A minibinder for a bacterial acetyltransferase

The binder covers a surface of helices, strands and loops where aromatic side chains lie among charged and polar ones. This surface belongs to [ribosomal protein bS18]-alanine N-acetyltransferase from Bacillota. All structures and binding effects described here come from computation, and none from measurement.

Target sequence: MIVRPAVRQDAAGIYDIETESFSVPWSRESIDHELEHTELTRYYVLVRDDGYIAGYAGLWRVTDEGQITNIALRKDVQGKGYGELLVRVMMEKAFEEGCMDIFLEVRVSNIPALGLYRKLGFEVLSVRKSYYSEPVEDAYVMGCQKEKYKWAVK

Starting binder, 83 residues: MSEEERKKKIIEKLELLGKEFGPGLAIWVLPIIQDTPPEEREAKAEKLMKKVPEELHPKIREILELYEGGMEIPLSFFSAEVN

Modelled complex:
Amino acid sequence: MIVRPAVRQDAAGIYDIETESFSVPWSRESIDHELEHTELTRYYVLVRDDGYIAGYAGLWRVTDEGQITNIALRKDVQGKGYGELLVRVMMEKAFEEGCMDIFLEVRVSNIPALGLYRKLGFEVLSVRKSYYSEPVEDAYVMGCQKEKYKWAVK
Amino acid sequence: MSEEERKKKIIEKLELLGKEFGPGLAIWVLPIIQDTPPEEREAKAEKLMKKVPEELHPKIREILELYEGGMEIPLSFFSAEVN
């Protein structure tokens, strides 16, 4: 499997992941908009040799700041390190292009994701009360400065 | 207008911005109102406005005008959850 920049034709595969992964998925129209505005957005897909879209991640970049929007993997590729790969490719390209800080929101109960983000050099900056629904849950706001990003050891 | 009515309007306007230009626009406006001291909000908003069409600028400014410190604005359609 490889990670590559998303193209407009990936919208259907991204939508399938959205409906599998989230109780309130993005619409096809929303996904199309996010892929259209490449001057602001950076979306990536995890692709199998046969063209199956197994995951996606994206961020918005305005000047030197990036904001991660969504990250998701299909169930059949979870727990194998592909989530870290996808996030690393996205973040490292953003830093190469002039980002100095990257931010995200994550459910406070998502211990595996929190562990990954701390491994990458993210730290908790604040809490957004009752940010998520279904179920209602707080979000951590996390940030990673470029200078504190923890590059892969291997 | 009550605080609850202001909050509802802010949520509706953020959702509309997301539908018009992309959900990421809503997630960018949120830190400007919730995470930015009042005296710095206009400068931060200007950086965003330079990157989006002018017809969206009044809608963004309207959100900034509706926001009062301490409001918690849910935008649960964004997630950096890795399984």

Each mutation is made in the binder and judged against the working design, the best one so far, which at first is the starting binder.

Design 1. What does p.Pro23Thr do in the binder's second helix? Prediction: the result is a much poorer predicted binder. Proline packs against the target's Trp26, Ser30 and Glu34, whereas the threonine version has no reliably modelled placement. Proline's ring restrains the backbone, and that rigidity may help seat the helix.

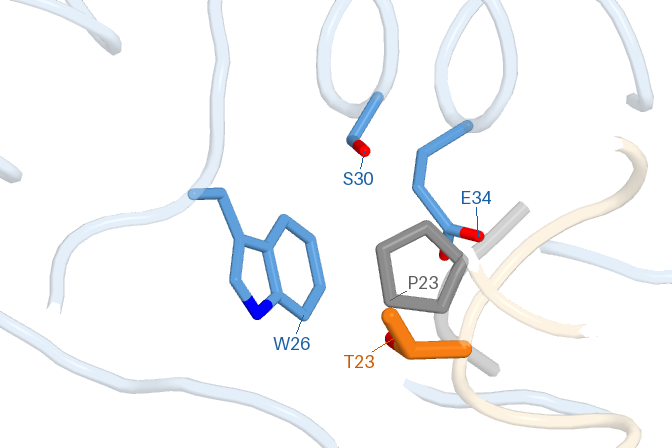
The site of p.Pro23Thr, with the old side chain in gray, the new one in orange and target Trp26, Ser30 and Glu34 in blue. Only one of the repeated predictions is pictured each time, with dashes for its possible hydrogen bonds; some don't hold up in repeat predictions, and the text doesn't count them.

Design 2. How does a longer, nonpolar side chain fare there, with p.Pro23Met? Prediction: it makes a far poorer predicted binder. Methionine still rests on the target's Trp26 and Ser30, but trades packing against Glu34 for a hydrogen bond from its backbone. Nonpolar contact alone apparently cannot replace proline's compact shape.

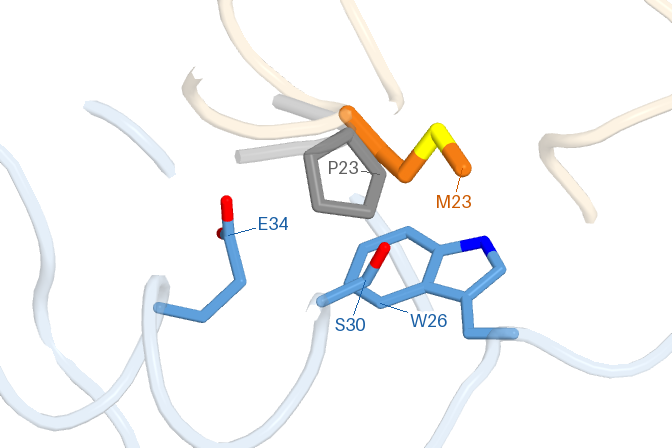
Mutation p.Pro23Met beside target Trp26, Ser30 and Glu34.

Design 3. What happens when p.Leu75Phe puts a ring in the binder's tail? Prediction: this is a poorer predicted binder. The backbone hydrogen bond to target Tyr131 survives, but residue 75 no longer packs on that tyrosine. Binder Ser76 moves against it, while Pro74 leaves it and Leu30 leaves target Arg128. The ring may be too bulky to sit here without shifting its neighbors.

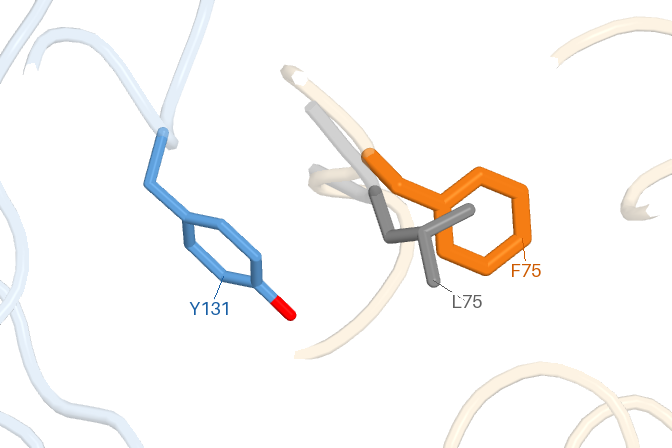
Mutation p.Leu75Phe next to target Tyr131.

Design 4. Further along the tail, what comes of p.Ser79Trp? Prediction: the design is a comparable predicted binder and is not kept. Tryptophan retains contact with the target's Phe22 and Asn70 and spreads onto Val24, Arg107, Tyr132 and Ser133. Backbone hydrogen bonds with target Thr69 and Ile71 disappear, so gains and losses may cancel.

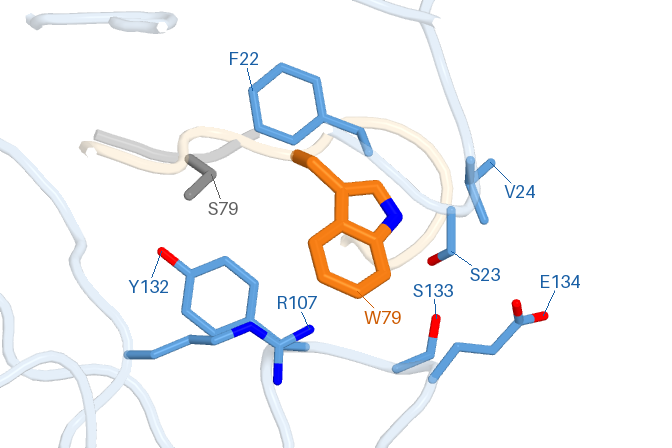
Mutation p.Ser79Trp near target Phe22, Val24, Arg107 and Tyr132, with the old binder overlaid on the new pose.

Design 5. In the first helix, what is the effect of p.Phe21Leu? Prediction: we get a much poorer predicted binder. Phenylalanine lies against the target's His37, Leu40 and Trp60, and its backbone hydrogen-bonds to His37. With leucine, the binder's placement becomes uncertain. This patch seems to need a broad, flat ring as well as hydrophobicity.

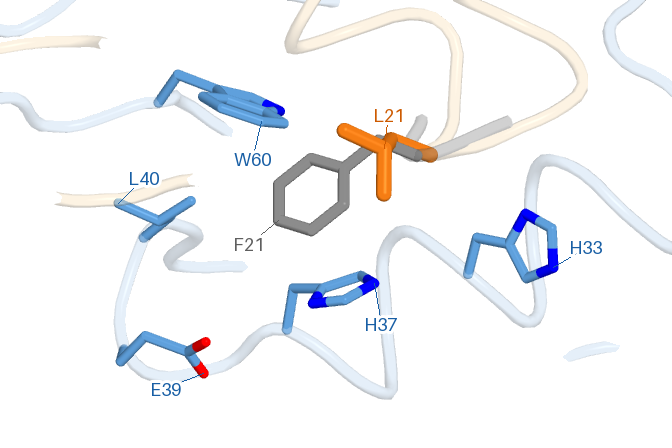
Mutation p.Phe21Leu among target His37, Leu40 and Trp60.

Design 6. What does a little more bulk in the tail do, through p.Ala80Val? Prediction: the variant is about as good a predicted binder. Alanine touches target Leu104 and makes backbone hydrogen bonds to Glu105 and Tyr117. Valine instead packs on target Ile71 and Tyr117, with a backbone bond to Asn110, while binder Lys19 loses its bond to target His33. The tail appears able to settle in different ways, and alanine stays.

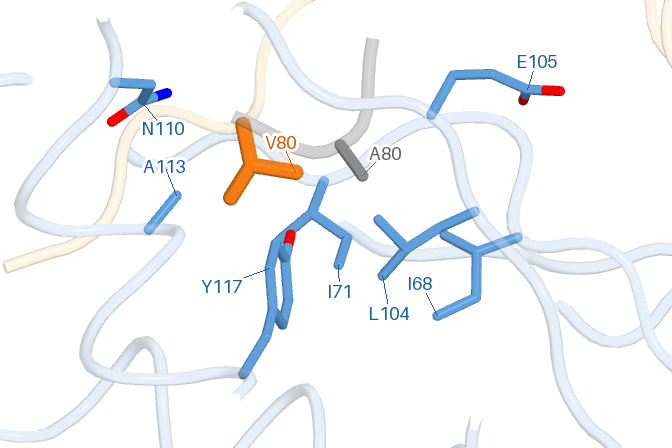
Mutation p.Ala80Val near target Ile71, Leu104, Glu105, Asn110 and Tyr117.

Design 7. What follows from p.Pro31Ala, within the second helix? Prediction: this is a better predicted binder, and it becomes the working design. Proline only grazes the target's Gln67 and Arg128, and alanine only grazes Arg128, so the contacts do not explain the gain. Inside a helix, proline lacks the amide hydrogen needed for regular hydrogen bonding, and alanine may relieve that strain.

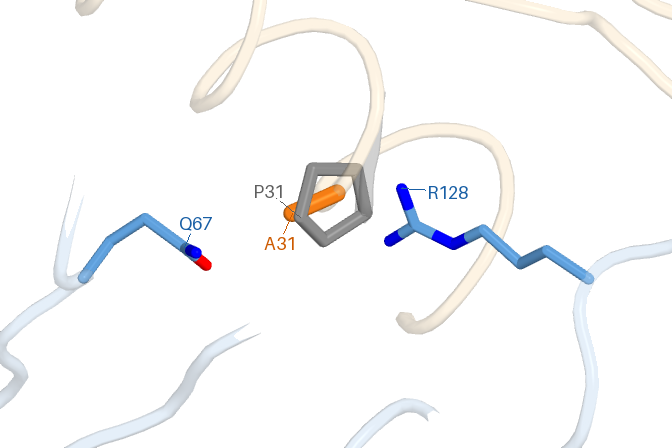
Mutation p.Pro31Ala beside target Gln67 and Arg128.

Design 8. With Ala31 in place, how does p.Leu25Ala fare in the same helix? Prediction: it yields a poorer predicted binder. Both residues touch target Trp60, so the partner is unchanged. A methyl group probably covers less of that large ring than leucine can.

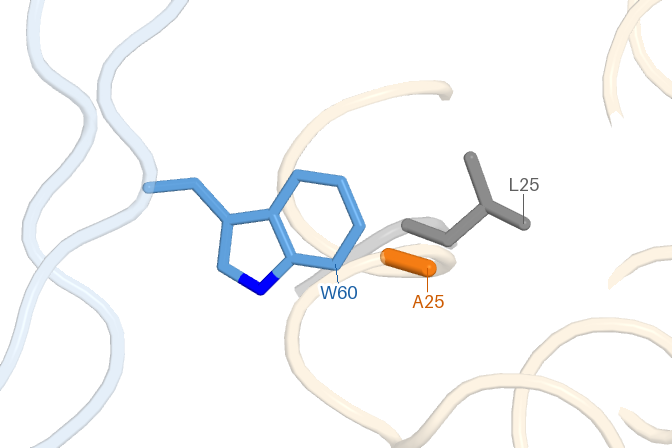
Mutation p.Leu25Ala against target Trp60.

Design 9. What if p.Pro23Gly removes a side chain altogether? Prediction: the outcome is a far poorer predicted binder. No dependable arrangement emerges to replace proline's fit against target Trp26, Ser30 and Glu34. Glycine gives up both the packing surface and the backbone restraint, and either loss could matter.

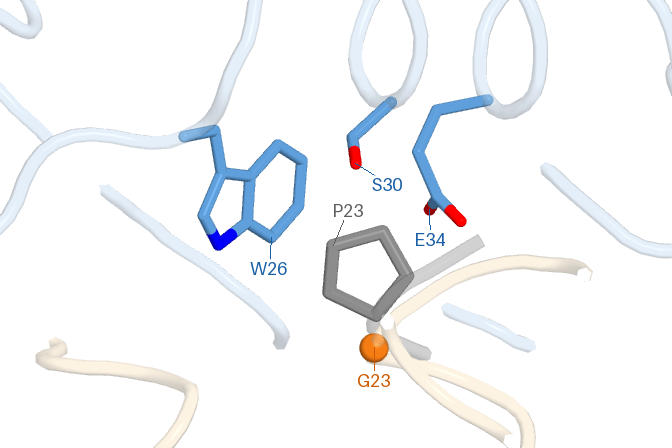
Mutation p.Pro23Gly near target Trp26, Ser30 and Glu34.

Design 10. At the binder's C-terminus, what does p.Asn83His do? Prediction: the design is a similar predicted binder and is set aside. In the working design, asparagine merely brushes target residues such as Leu73, Gln78 and Leu116. Histidine packs on Gln78, but a contact at a presumably mobile chain end may be worth little.

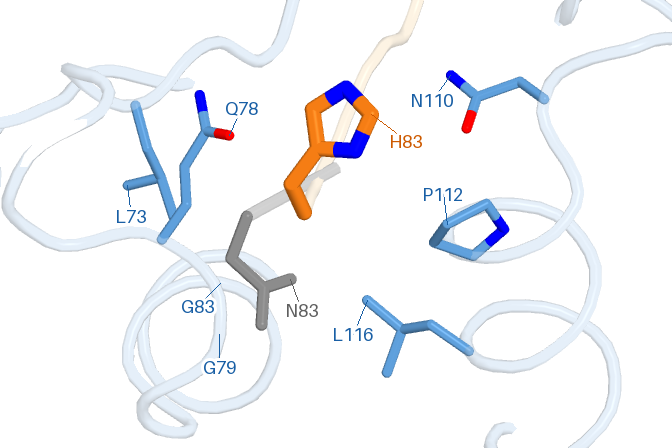
Mutation p.Asn83His near target Leu73, Gln78 and Leu116.

Design 11. How does the tail respond to the positive charge of p.Ala80Lys? Prediction: the variant is neither a better nor a poorer predicted binder. In the current working design, Ala80 makes only glancing contacts. Lysine hydrogen-bonds to the backbone of target Ile68 and Thr69 and lies along Glu105. The cost of confining a flexible, charged side chain may offset these additions, and it is not adopted.

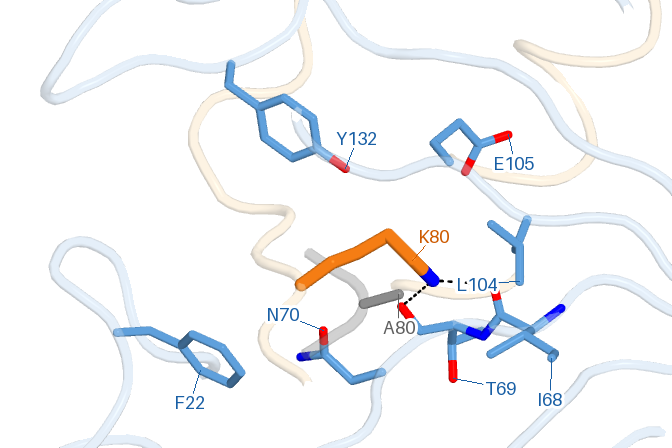
Mutation p.Ala80Lys among target Ile68, Thr69 and Glu105.

Design 12. Back in the first helix, what comes of p.Phe21Ile? Prediction: this is a much poorer predicted binder. Phenylalanine's contacts with target His37, Leu40 and Trp60 vanish, and isoleucine makes only a backbone hydrogen bond to His33. Far away, binder Asn83 settles on target Gln78. As with leucine, a branched aliphatic group seems unable to stand in for the ring.

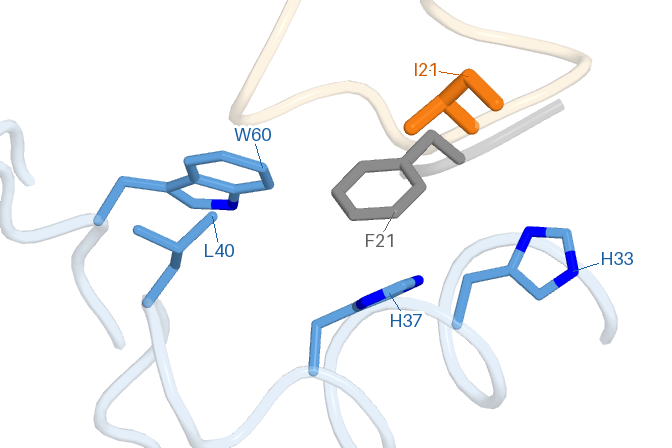
Mutation p.Phe21Ile near target His33, His37, Leu40 and Trp60.

Design 13. What does the intermediate size of p.Leu25Val bring? Prediction: a poorer predicted binder results. Valine still meets target Trp60, but binder Phe21 loses its backbone bond to target His37. Binder Ala80 regains contacts with target Leu104, Glu105 and Tyr117, evidently without making up the difference. Together with alanine, this suggests that leucine's reach matters.

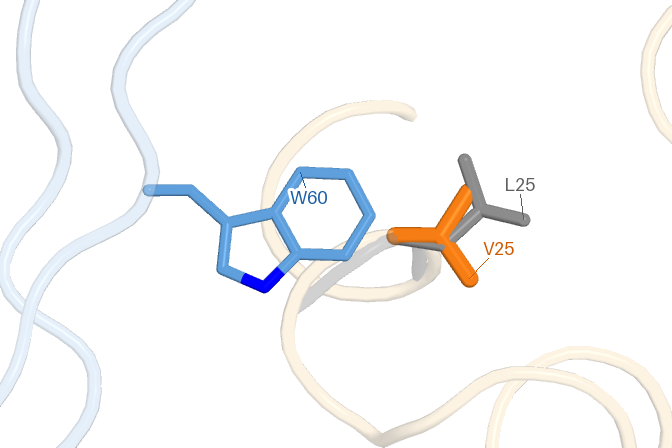
Mutation p.Leu25Val against target Trp60.

Design 14. What happens when p.Trp28Asn makes a second-helix residue small and polar? Prediction: the variant is a poorer predicted binder. Tryptophan spans the target's strand residues Trp60, Arg61, Val62, Glu65, Gly66 and Gln67, whereas asparagine reaches only Trp60. Losing that broad coverage is the likely cause.

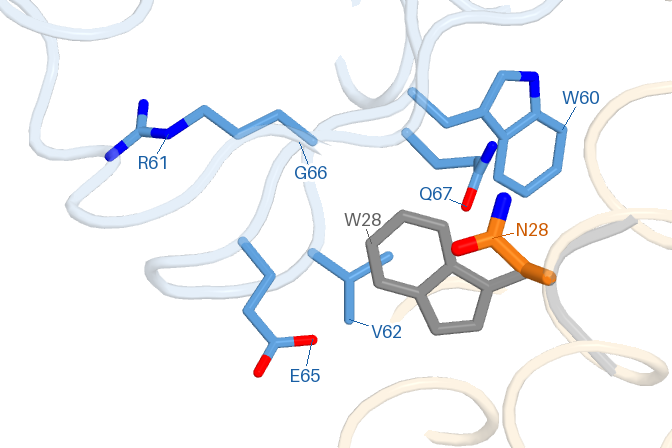
Mutation p.Trp28Asn over target Trp60, Arg61, Val62, Glu65, Gly66 and Gln67.

Design 15. How does another aromatic residue in the tail fare, with p.Ser76Tyr? Prediction: it is an equivalent predicted binder, so serine remains. Tyrosine keeps serine's packing on target Tyr132 and Ser133 and adds Val24. There seems to be room for a ring here, but little reward for it.

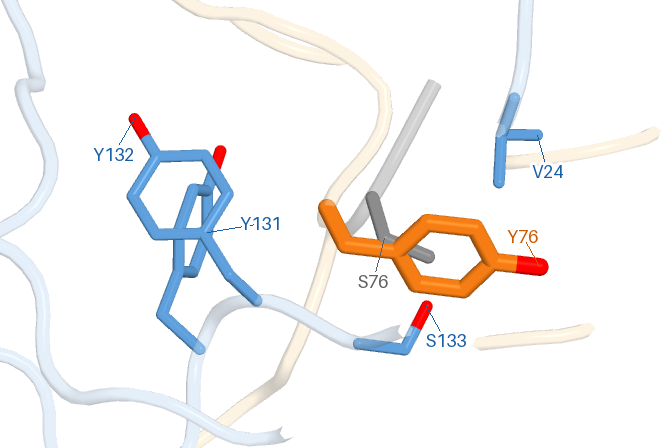
Mutation p.Ser76Tyr near target Val24, Tyr132 and Ser133.

Design 16. What is the effect of a long, charged side chain, introduced by p.Pro23Arg? Prediction: the design is a far poorer predicted binder. Arginine forms a salt bridge with target Glu18, bonds to the backbone of Val24 and still touches Trp26, but leaves Ser30 and Glu34. Binder Phe21 and Gly24 lose their backbone bonds to target His37 and Glu34, respectively, while binder Asn83 picks up target Gln78. Proline probably holds this whole stretch in position, which a new salt bridge cannot make up for.

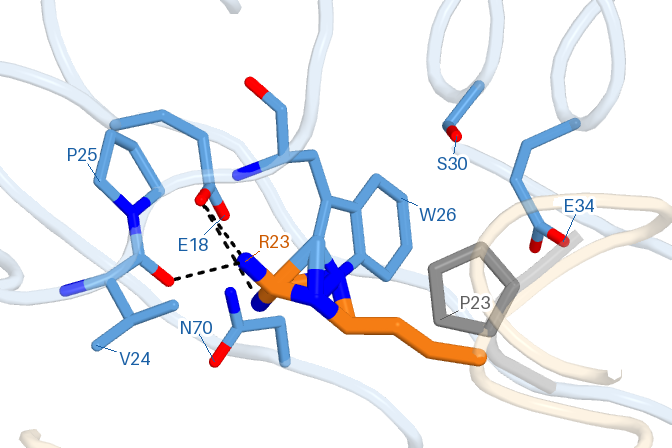
Mutation p.Pro23Arg among target Glu18, Val24, Trp26, Ser30 and Glu34.

Design 17. What does p.Asp35Asn do by removing a charge just after the second helix? Prediction: it gives a better predicted binder and becomes the working design. Aspartate forms a salt bridge with target Arg128 but also sits near the negative Glu105. Asparagine gives up the bridge, hydrogen-bonds to Glu105 and packs on target Val141. Binder Gln34 now packs on and bonds to Arg128, and binder Ser79 gains a backbone bond with target Val24. Turning repulsion into a hydrogen bond plausibly outweighs the lost ion pair.

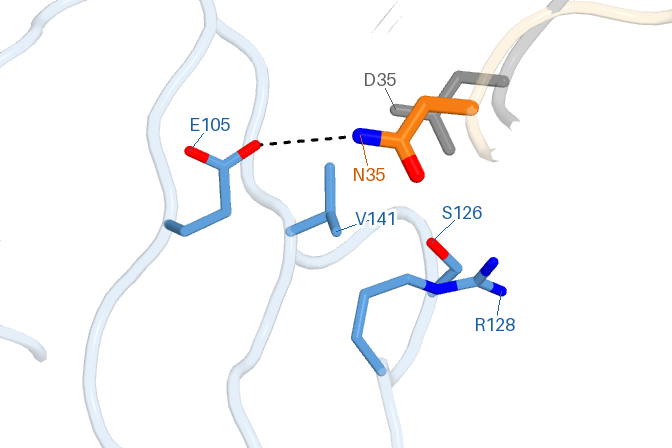
Mutation p.Asp35Asn among target Glu105, Arg128 and Val141.

Design 18. With Ala31 and Asn35 present, what does p.Asn83Gln change? Prediction: the variant is a comparable predicted binder and is not carried forward. Residue 83 now shares a backbone hydrogen bond with target Ile71, which glutamine preserves. The longer side chain also bonds to the backbone of target Ser21 and packs on Ser21, Phe22 and Ala72. Again, extra contacts at the chain end seem to count for little.

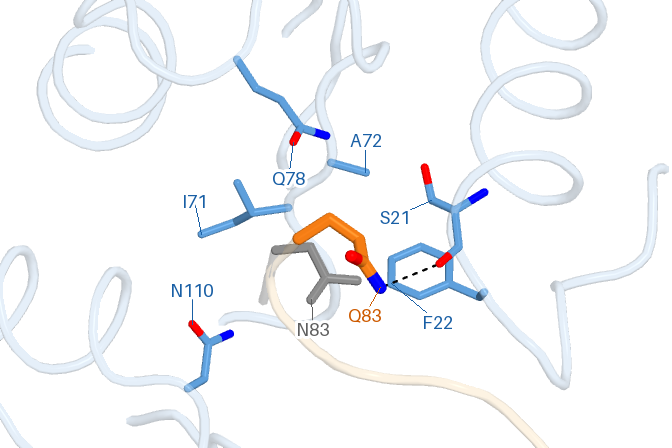
Mutation p.Asn83Gln near target Ser21, Phe22, Ile71 and Ala72.

Design 19. What happens when p.Leu75Ala shortens a tail side chain? Prediction: this is about as good a predicted binder, and leucine stays. Alanine keeps both the packing and the backbone hydrogen bond with target Tyr131. Binder Pro74, Phe78 and Ser79 lose contacts with target Tyr131, Trp26 and Val24, respectively, while binder Lys19 and Asn83 gain bonds to target His33 and Leu73. Given the phenylalanine result, fitting against Tyr131 seems to matter more than side-chain bulk.

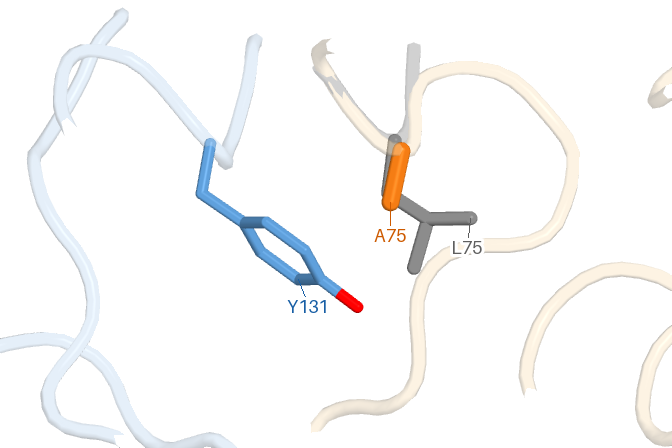
Mutation p.Leu75Ala next to target Tyr131.

The best design overall is design 17, which carries p.Pro31Ala and p.Asp35Asn. It is a much better predicted binder than the starting sequence, and its interface is modelled with confidence.

Final binder: MSEEERKKKIIEKLELLGKEFGPGLAIWVLAIIQNTPPEEREAKAEKLMKKVPEELHPKIREILELYEGGMEIPLSFFSAEVN

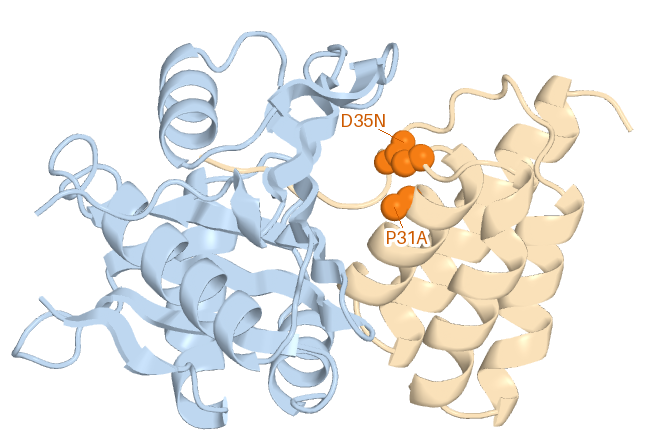
The final complex, with the target in pale blue, the binder in pale orange and the side chains that differ from the start as orange spheres.

What does this target want from a binder? The predictions favor a closely fitted core in the binder's first two helices. Phe21 supplies a flat ring against target His37, Leu40 and Trp60, and Pro23 a compact, rigid one against target Trp26, Ser30 and Glu34. Every replacement tried at these positions is predicted to be very costly. Leu25 needs its nonpolar reach toward target Trp60, and Trp28 its breadth across the target's strands.

The predictions also favor helix-friendly alanine over proline at binder position 31, and a neutral hydrogen-bond donor over a negative charge at position 35, beside target Glu105. In the tail, leucine or alanine suits position 75 against target Tyr131, while phenylalanine is best avoided. Binder positions 76, 79, 80 and 83 tolerate the larger side chains tried, but the new contacts bring no predicted gain in binding.